A methionine on a helix of the target, a STAS domain-containing protein from an Acidobacteriota bacterium, lay at the center of this site. With a leucine, a tyrosine and an isoleucine, it formed a hydrophobic patch bordered by basic side chains.

The target sequence: MLKVTVERGDRVTTIKLEGKLSGPWVDEAAKVWSDVVGGTAAKDVVVDLSGVTFIDKEGKKLLGQMLGQGAQLRDGRLMTRYIINQLVQEAKDSQKKGA

The starting binder, a nanobody numbered sequentially along its chain: EVQLVESGGGLVQPGGSLRLSCAASGRTDGILEMAWFRQAPGQEREFVAGINAAEGTTLYADSVRGRFTNSRDNSKNTLYLQMNSLRAEDTAVYYCAADVPDEDDDDDDNNFTEYWGQGTLVTVSS

Folding the sequences together gives this model.
Amino acid sequence: MLKVTVERGDRVTTIKLEGKLSGPWVDEAAKVWSDVVGGTAAKDVVVDLSGVTFIDKEGKKLLGQMLGQGAQLRDGRLMTRYIINQLVQEAKDSQKKGA
Amino acid sequence: EVQLVESGGGLVQPGGSLRLSCAASGRTDGILEMAWFRQAPGQEREFVAGINAAEGTTLYADSVRGRFTNSRDNSKNTLYLQMNSLRAEDTAVYYCAADVPDEDDDDDDNNFTEYWGQGTLVTVSS
């Protein structure tokens, strides 16, 4: 189960995810992401992962897309924090190797 | 409230092995995941290995994959870290951590409380 909350601030829009980013809930998160970036530049979006308890392969792929479009991924705890760090490192490695 | 106590640290030579234990007590029936972190002098605490209590899924940092094995004995509420092929760069204070859901979740910013042990020192030196 995944709860998705959008908090629109003056300079930053926050997408808060709570629960498991897996299965059909990845599609729901993707729909919210698409709606938000239709009206707000991705660089002005923060994805709050402090409430995420599990991420499957498709969830990790979605987070990588958000990061690649310029969003910040924040506040992962324990295992989620490591996954975020891997995604950031993969983005840096891809840029260096692809250049 | 959950209390975590680490043990099993010590001095070993490079290539050696140690097994760390983290005993959980208190309100342990709600533990969602447990993990090992470590902190070397002058560095930030870093993730080592984690396990999801309900699904049994494990995740390892790249630096320890293949050398460390994380496992949990649910009957004893104890998390284990088997460390093999130890290297000097594995020297650190190792911390056990657990995530527990908040029973009275009236805070939208955080649905879980993180509990941490006091750490156990592992020194890998000739």

All structures here were modeled, so every effect on binding is a prediction and not a measurement.

At the start, binder F47, L59 and A61 lay against target Y82, with F47 and L59 also reaching target M79, while binder F37 and D99 met target L78. Binder E33 hydrogen-bonded to the backbone of target M79, and binder E55 and E114 formed salt bridges with target K20 and R81, respectively. Each mutant was compared with the parent sequence, meaning the best design up to that point.

## Mutant 1: D108N and T113Y

The CDR3 swaps D108N and T113Y were together predicted to be damaging and were dropped. Binder D108 had made a backbone hydrogen bond with target K16, while binder T113 had no steady partner. The mutant could not be placed reliably on the target, so lost negative charge near a lysine and added aromatic bulk both remained possible causes.

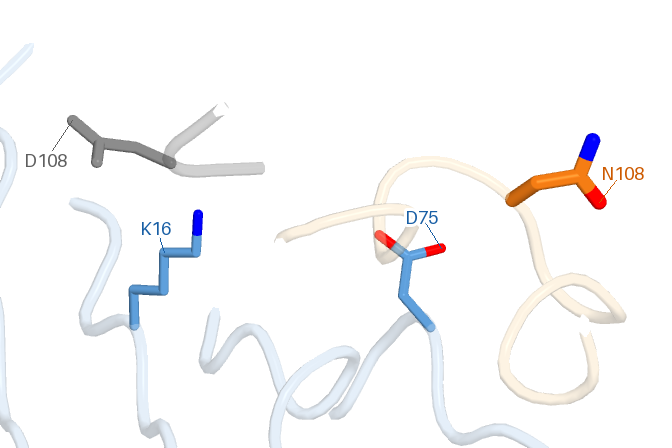
D108N is overlaid on the parent's pose near target K16 and D75, with the old side chain gray, the new one orange and target residues blue. Each close-up shows one of several predicted models, with close polar atoms joined by dashes; the text follows the consensus of the predictions, so the two can differ.

## Mutant 2: F112Y

F112Y, in CDR3, was predicted to be tolerated, with no real change, and the parent sequence stayed. Both rings rested against target R77. Tyrosine added a hydroxyl capable of hydrogen bonding, but in this model it formed no such bond to the target.

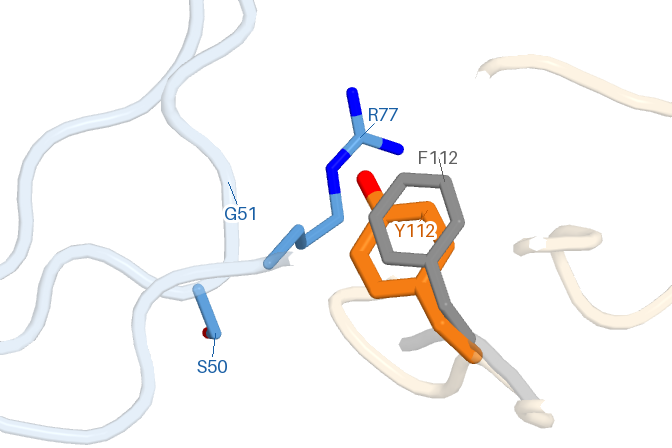
F112Y is shown near target S50, G51 and R77, with the old binder laid onto the new pose.

## Mutant 3: G50A and D108E

Combining G50A in CDR2 with D108E in CDR3 was predicted to be damaging, and neither was kept. Binder G50 had only grazed target M79, and binder D108 had bonded to target K16. No dependable complex emerged. Glutamate preserved the charge, leaving its extra length or the new alanine methyl as plausible problems.

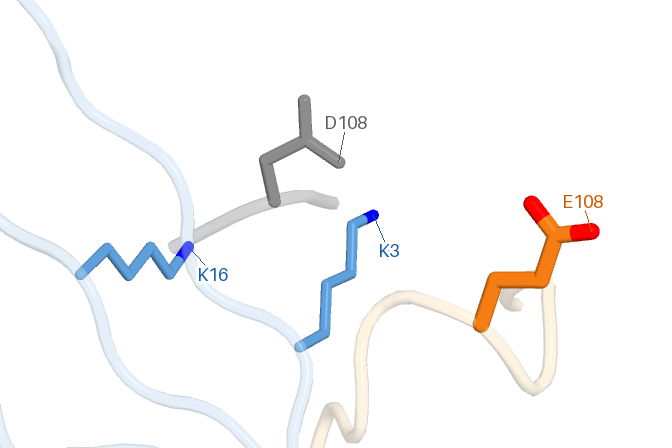
D108E is overlaid on the parent's pose beside target K3 and K16.

## Mutant 4: G50N and A98S

G50N with the CDR3 swap A98S was also predicted to be damaging and was discarded. Binder G50 and A98 had lain just within reach of target M79 and L78, respectively. Larger, more polar groups may have suited these hydrophobic neighbors poorly, but the mutant's position was uncertain and neither swap was tested alone.

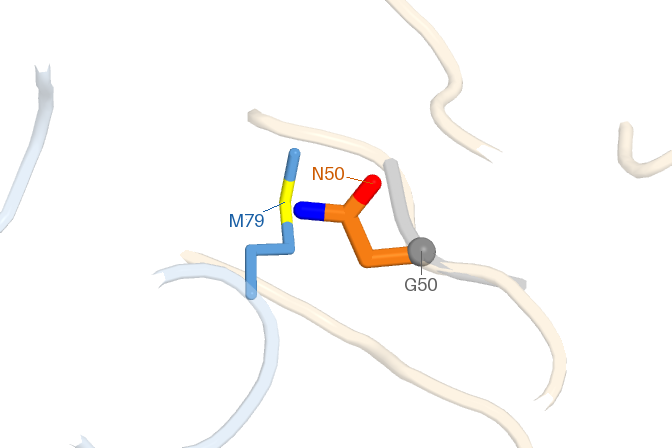
G50N is overlaid on the parent's pose next to target M79.

## Mutant 5: T57Y

T57Y, in CDR2, was predicted to be advantageous, and this mutant became the parent sequence. Threonine had scarcely reached target M79, whereas tyrosine lay against both target F54 and M79. An aromatic ring offers a broad surface to phenylalanine and flexible methionine, which probably explained the gain.

Contacts also appeared in CDR3. Binder D99 hydrogen-bonded to the backbone of target L78, binder N110 bonded to target E18, and binder F112 met target G76. A single swap could thus alter distant parts of the interface.

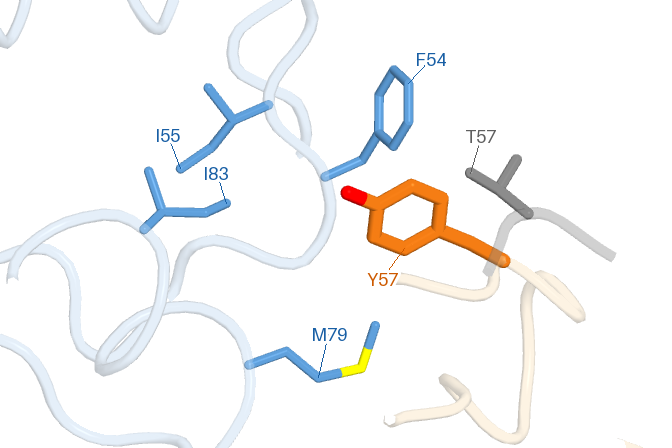
T57Y is shown with target F54, I55, M79 and I83.

## Mutant 6: E33K

The CDR1 charge reversal E33K was predicted to be severely damaging and was rejected. In the parent sequence, binder E33 sat against target R77 and M79 and hydrogen-bonded to the backbone of target L78 and M79. A lysine side chain cannot accept bonds from backbone amides, and it would have brought positive charge beside an arginine. Either could explain why no reliable arrangement was found.

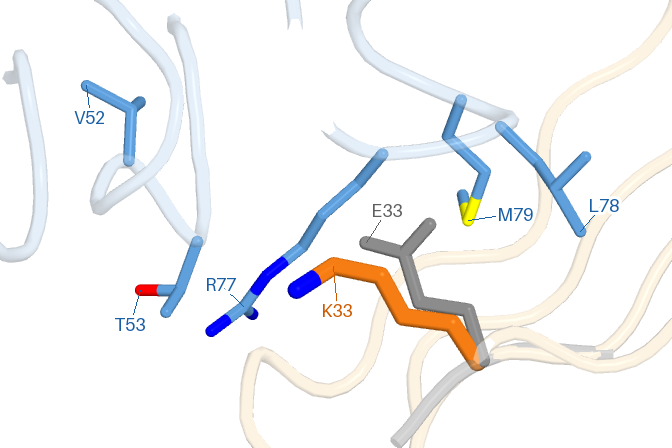
E33K is overlaid on the parent's pose among target V52, T53, R77, L78 and M79.

## Mutant 7: L32P and E114L

A damaging effect was predicted for L32P in CDR1 with E114L in CDR3, so the parent sequence stood. Binder L32 had touched target R77, while binder E114 had contacted target L78 and paired with target R81. Leucine could not keep that salt bridge, and proline may have distorted CDR1. The modeled complex was too uncertain to separate these explanations.

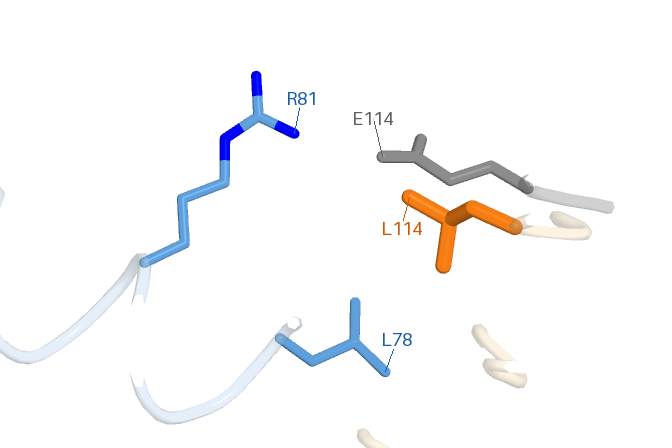
E114L is shown beside target L78 and R81.

## Mutant 8: E33Q

E33Q was predicted to be tolerated, about level with the parent sequence, and was not adopted. Glutamine still hydrogen-bonded to the target backbone, now at R77 and M79. Binder D99 traded its bond to the target L78 backbone for a salt bridge with target R77. Binder W116 replaced binder A35 against target L78, and binder Y57 lost touch with target M79.

The comparison suggested that binder position 33 depended more on shape and hydrogen bonding than on negative charge.

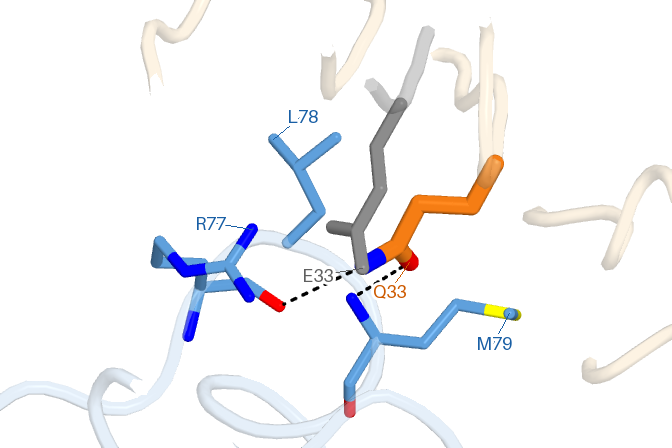
E33Q is shown with target R77, L78 and M79.

## Mutant 9: E33F

For E33F the prediction was strongly damaging, and glutamate stayed. The mutant had no trustworthy placement. Phenylalanine might have seemed a match for target L78 and M79, but the hydrogen bonds from binder E33 went to their backbone. A bulky nonpolar ring could not replace those bonds, which was the likely cost.

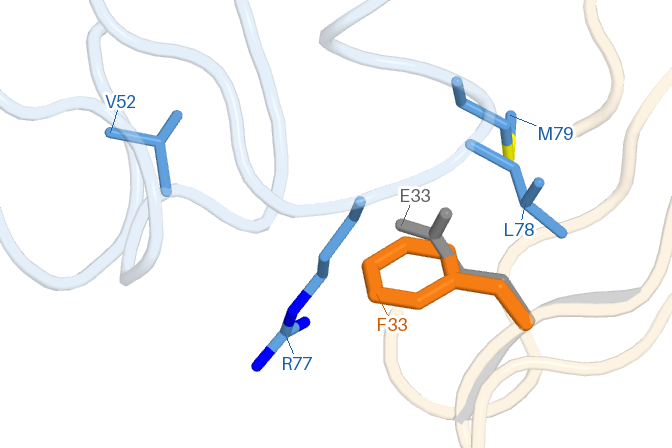
E33F is overlaid on the parent's pose near target V52, R77, L78 and M79.

## Mutant 10: I51F

The CDR2 swap I51F was predicted to be neutral and was not carried forward. Isoleucine and phenylalanine alike only brushed target M79, so the larger side chain apparently added little useful surface. Binder E55 picked up a contact with target F54, without a clear benefit.

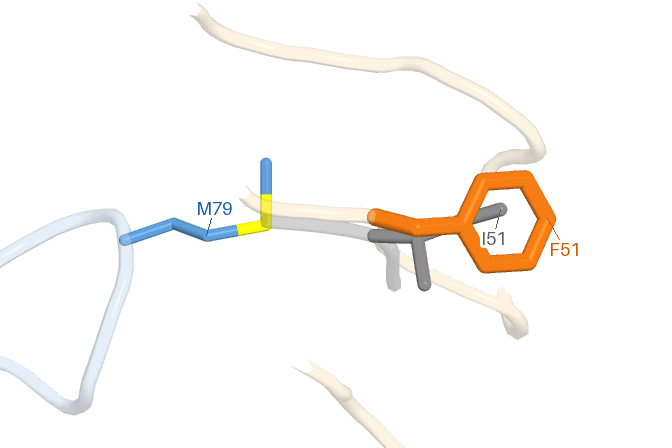
I51F is shown near target M79.

## Mutant 11: E33V and Y57V

Together, E33V and Y57V were predicted to be highly damaging and were set aside. Valine lacked both the polar tip with which binder E33 engaged the target backbone and the reach with which binder Y57 covered target F54 and M79. Both losses may have mattered, but no convincing complex was obtained and their shares were unknown.

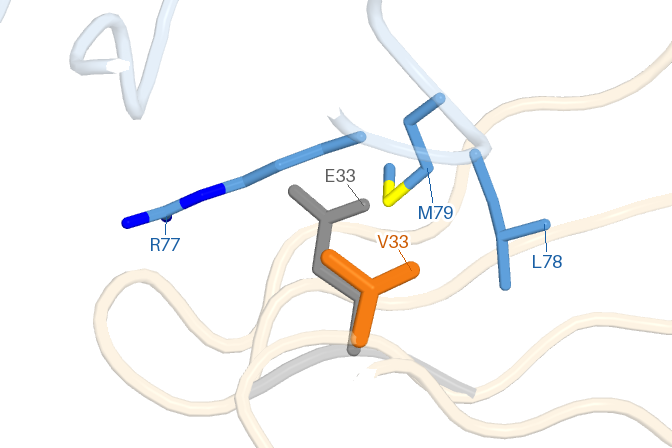
E33V is overlaid on the parent's pose beside target R77, L78 and M79.

## Mutant 12: L59D

L59D, in CDR2, was predicted to be damaging, so leucine was retained. It had nestled against target M79, Y82 and I83 on the hydrophobic face of the helix. Burying aspartate there would have stripped water from a charge with no counter-charge among those residues, a likely reason the mutant found no settled position.

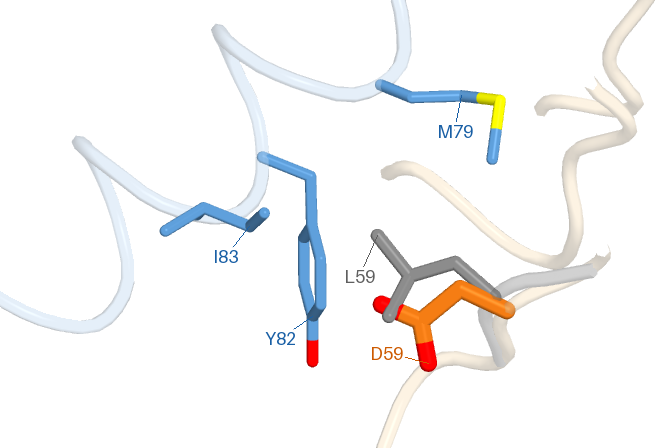
L59D is overlaid on the parent's pose against target M79, Y82 and I83.

## Mutant 13: D109E and F112Y

The CDR3 pair D109E and F112Y was predicted to be strongly advantageous, and both entered the parent sequence. Binder Y112 kept the ring's contacts with target G76 and R77, added one with target S50, and hydrogen-bonded to target R77 and the S50 backbone. Binder E109 only skimmed target K16, where aspartate had made no steady contact. Binder A35 lost its contact with target L78, and binder D62 its backbone hydrogen bond with target Y82.

The tyrosine's new bonds offered the most visible explanation, yet F112Y alone had been neutral in the starting design. Its value may have depended on D109E, on the earlier T57Y, or on both, so the gain could be assigned only to the pair.

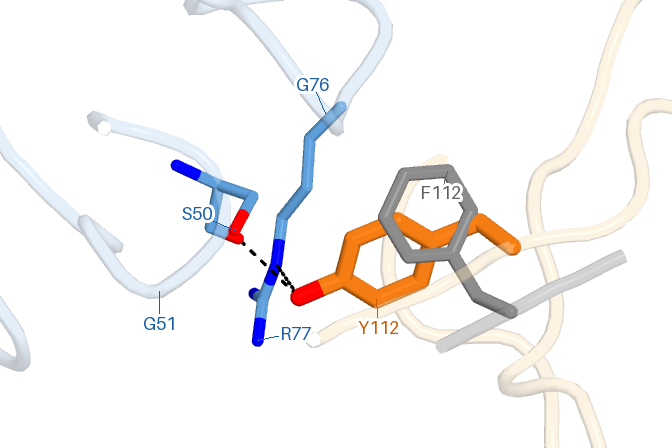
F112Y is shown with target S50, G51, G76 and R77.

## Mutant 14: Y57R and L59F

Y57R and L59F, both in CDR2, were predicted to be very damaging, leaving the parent sequence unchanged. Between them, binder Y57 and L59 had covered target F54, M79, Y82 and I83. Arginine would have brought charge to this largely nonpolar surface, and phenylalanine may have been too bulky for leucine's space. Without a reliable model or separate tests, neither could be singled out.

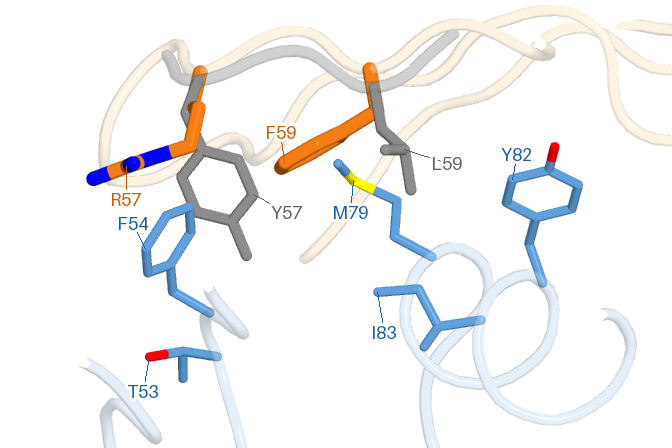
L59F and Y57R are overlaid on the parent's pose near target T53, F54, M79, Y82 and I83.

## Mutant 15: D99M and N111S

D99M with N111S, both in CDR3, was predicted to be advantageous and gave the new parent sequence. Binder M99 gave up aspartate's hydrogen bond to the target L78 backbone but lay along target G76, R77 and L78, extending the contact to G76. Binder position 111 had no steady partner before or after. Elsewhere, binder A61 gained a contact with target Y82, and binder Y112 ceased to pack against target S50.

A long, flexible, nonpolar side chain may have been easier to bury here than a carboxylate, although an indirect contribution from N111S could not be excluded.

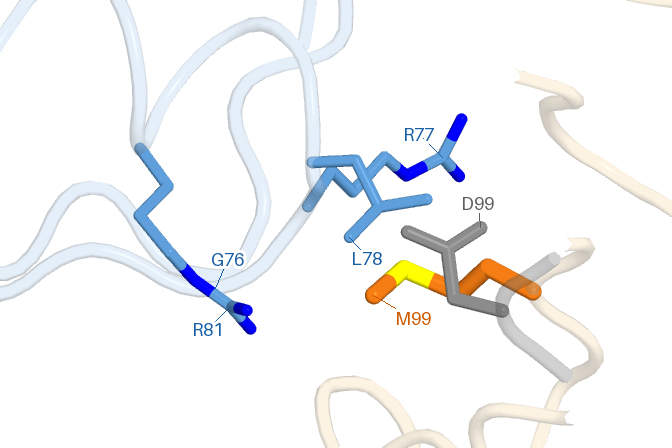
D99M is shown with target G76, R77, L78 and R81.

## Mutant 16: D106P and T113I

The CDR3 swaps D106P and T113I were predicted to be tolerated, with no clear gain, and were not kept. Neither position made steady contact with the target in either design, which probably explained why such different chemistry mattered so little.

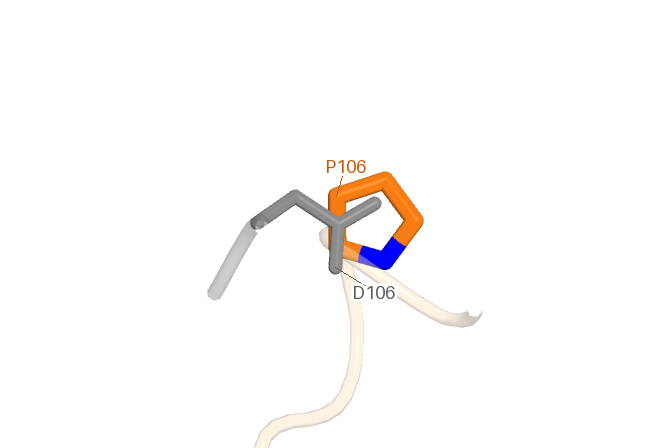
D106P is shown with no target residue close enough to be drawn.

## Mutant 17: L32W and E33Y

In CDR1, L32W with E33Y was predicted to be severely damaging and was rejected. The binder adopted a different pose. Its residue 32 moved from target R77 to Y82, while its residue 33 lost the backbone hydrogen bonds and lay against target L78, R81, Y82 and N85. The large rings probably did not fit the original arrangement, and their new contacts appeared to be poor compensation.

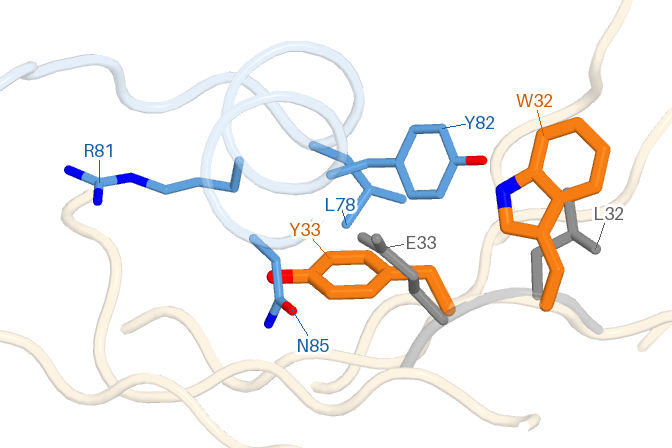
E33Y and L32W are shown near target L78, R81, Y82 and N85, with the old binder laid onto the new pose.

## The final design

The best design was mutant 15, which carried T57Y, D99M, D109E, N111S and F112Y. It was predicted to be far better than the start, and its interface was modeled with confidence.

The final sequence: EVQLVESGGGLVQPGGSLRLSCAASGRTDGILEMAWFRQAPGQEREFVAGINAAEGYTLYADSVRGRFTNSRDNSKNTLYLQMNSLRAEDTAVYYCAAMVPDEDDDDDENSYTEYWGQGTLVTVSS

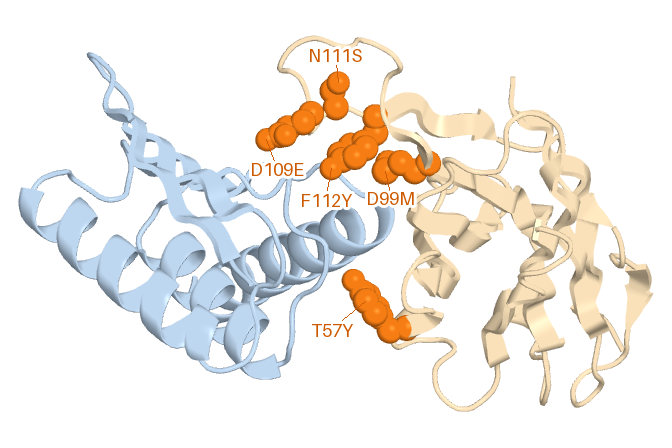
The whole final complex is shown with the target pale blue, the binder pale orange and the side chains that differ from the start as orange spheres.

## What the predictions favored

The predictions favored a binder that covered the target's hydrophobic patch while satisfying the backbone beside it. At binder position 33, that meant glutamate or glutamine, able to hydrogen-bond to the backbone around target M79. Tyrosine at binder 57 spanned target F54 and M79, leucine at binder 59 fitted target M79, Y82 and I83, and the binder's framework residues F37 and F47 met target L78 and Y82.

In CDR3, the favored design placed methionine at 99 along target G76 to L78 and tyrosine at 112 between target S50 and R77, though each arrived with a companion swap. Polar contacts completed the site, with binder E55, N110 and E114 meeting target K20, E18 and R81, respectively.

The clearest things to avoid were lysine or an aromatic ring at binder 33 and aspartate at binder 59. Evidence from paired swaps alone also argued against enlarging binder G50 or replacing binder L32, Y57, D108 or E114.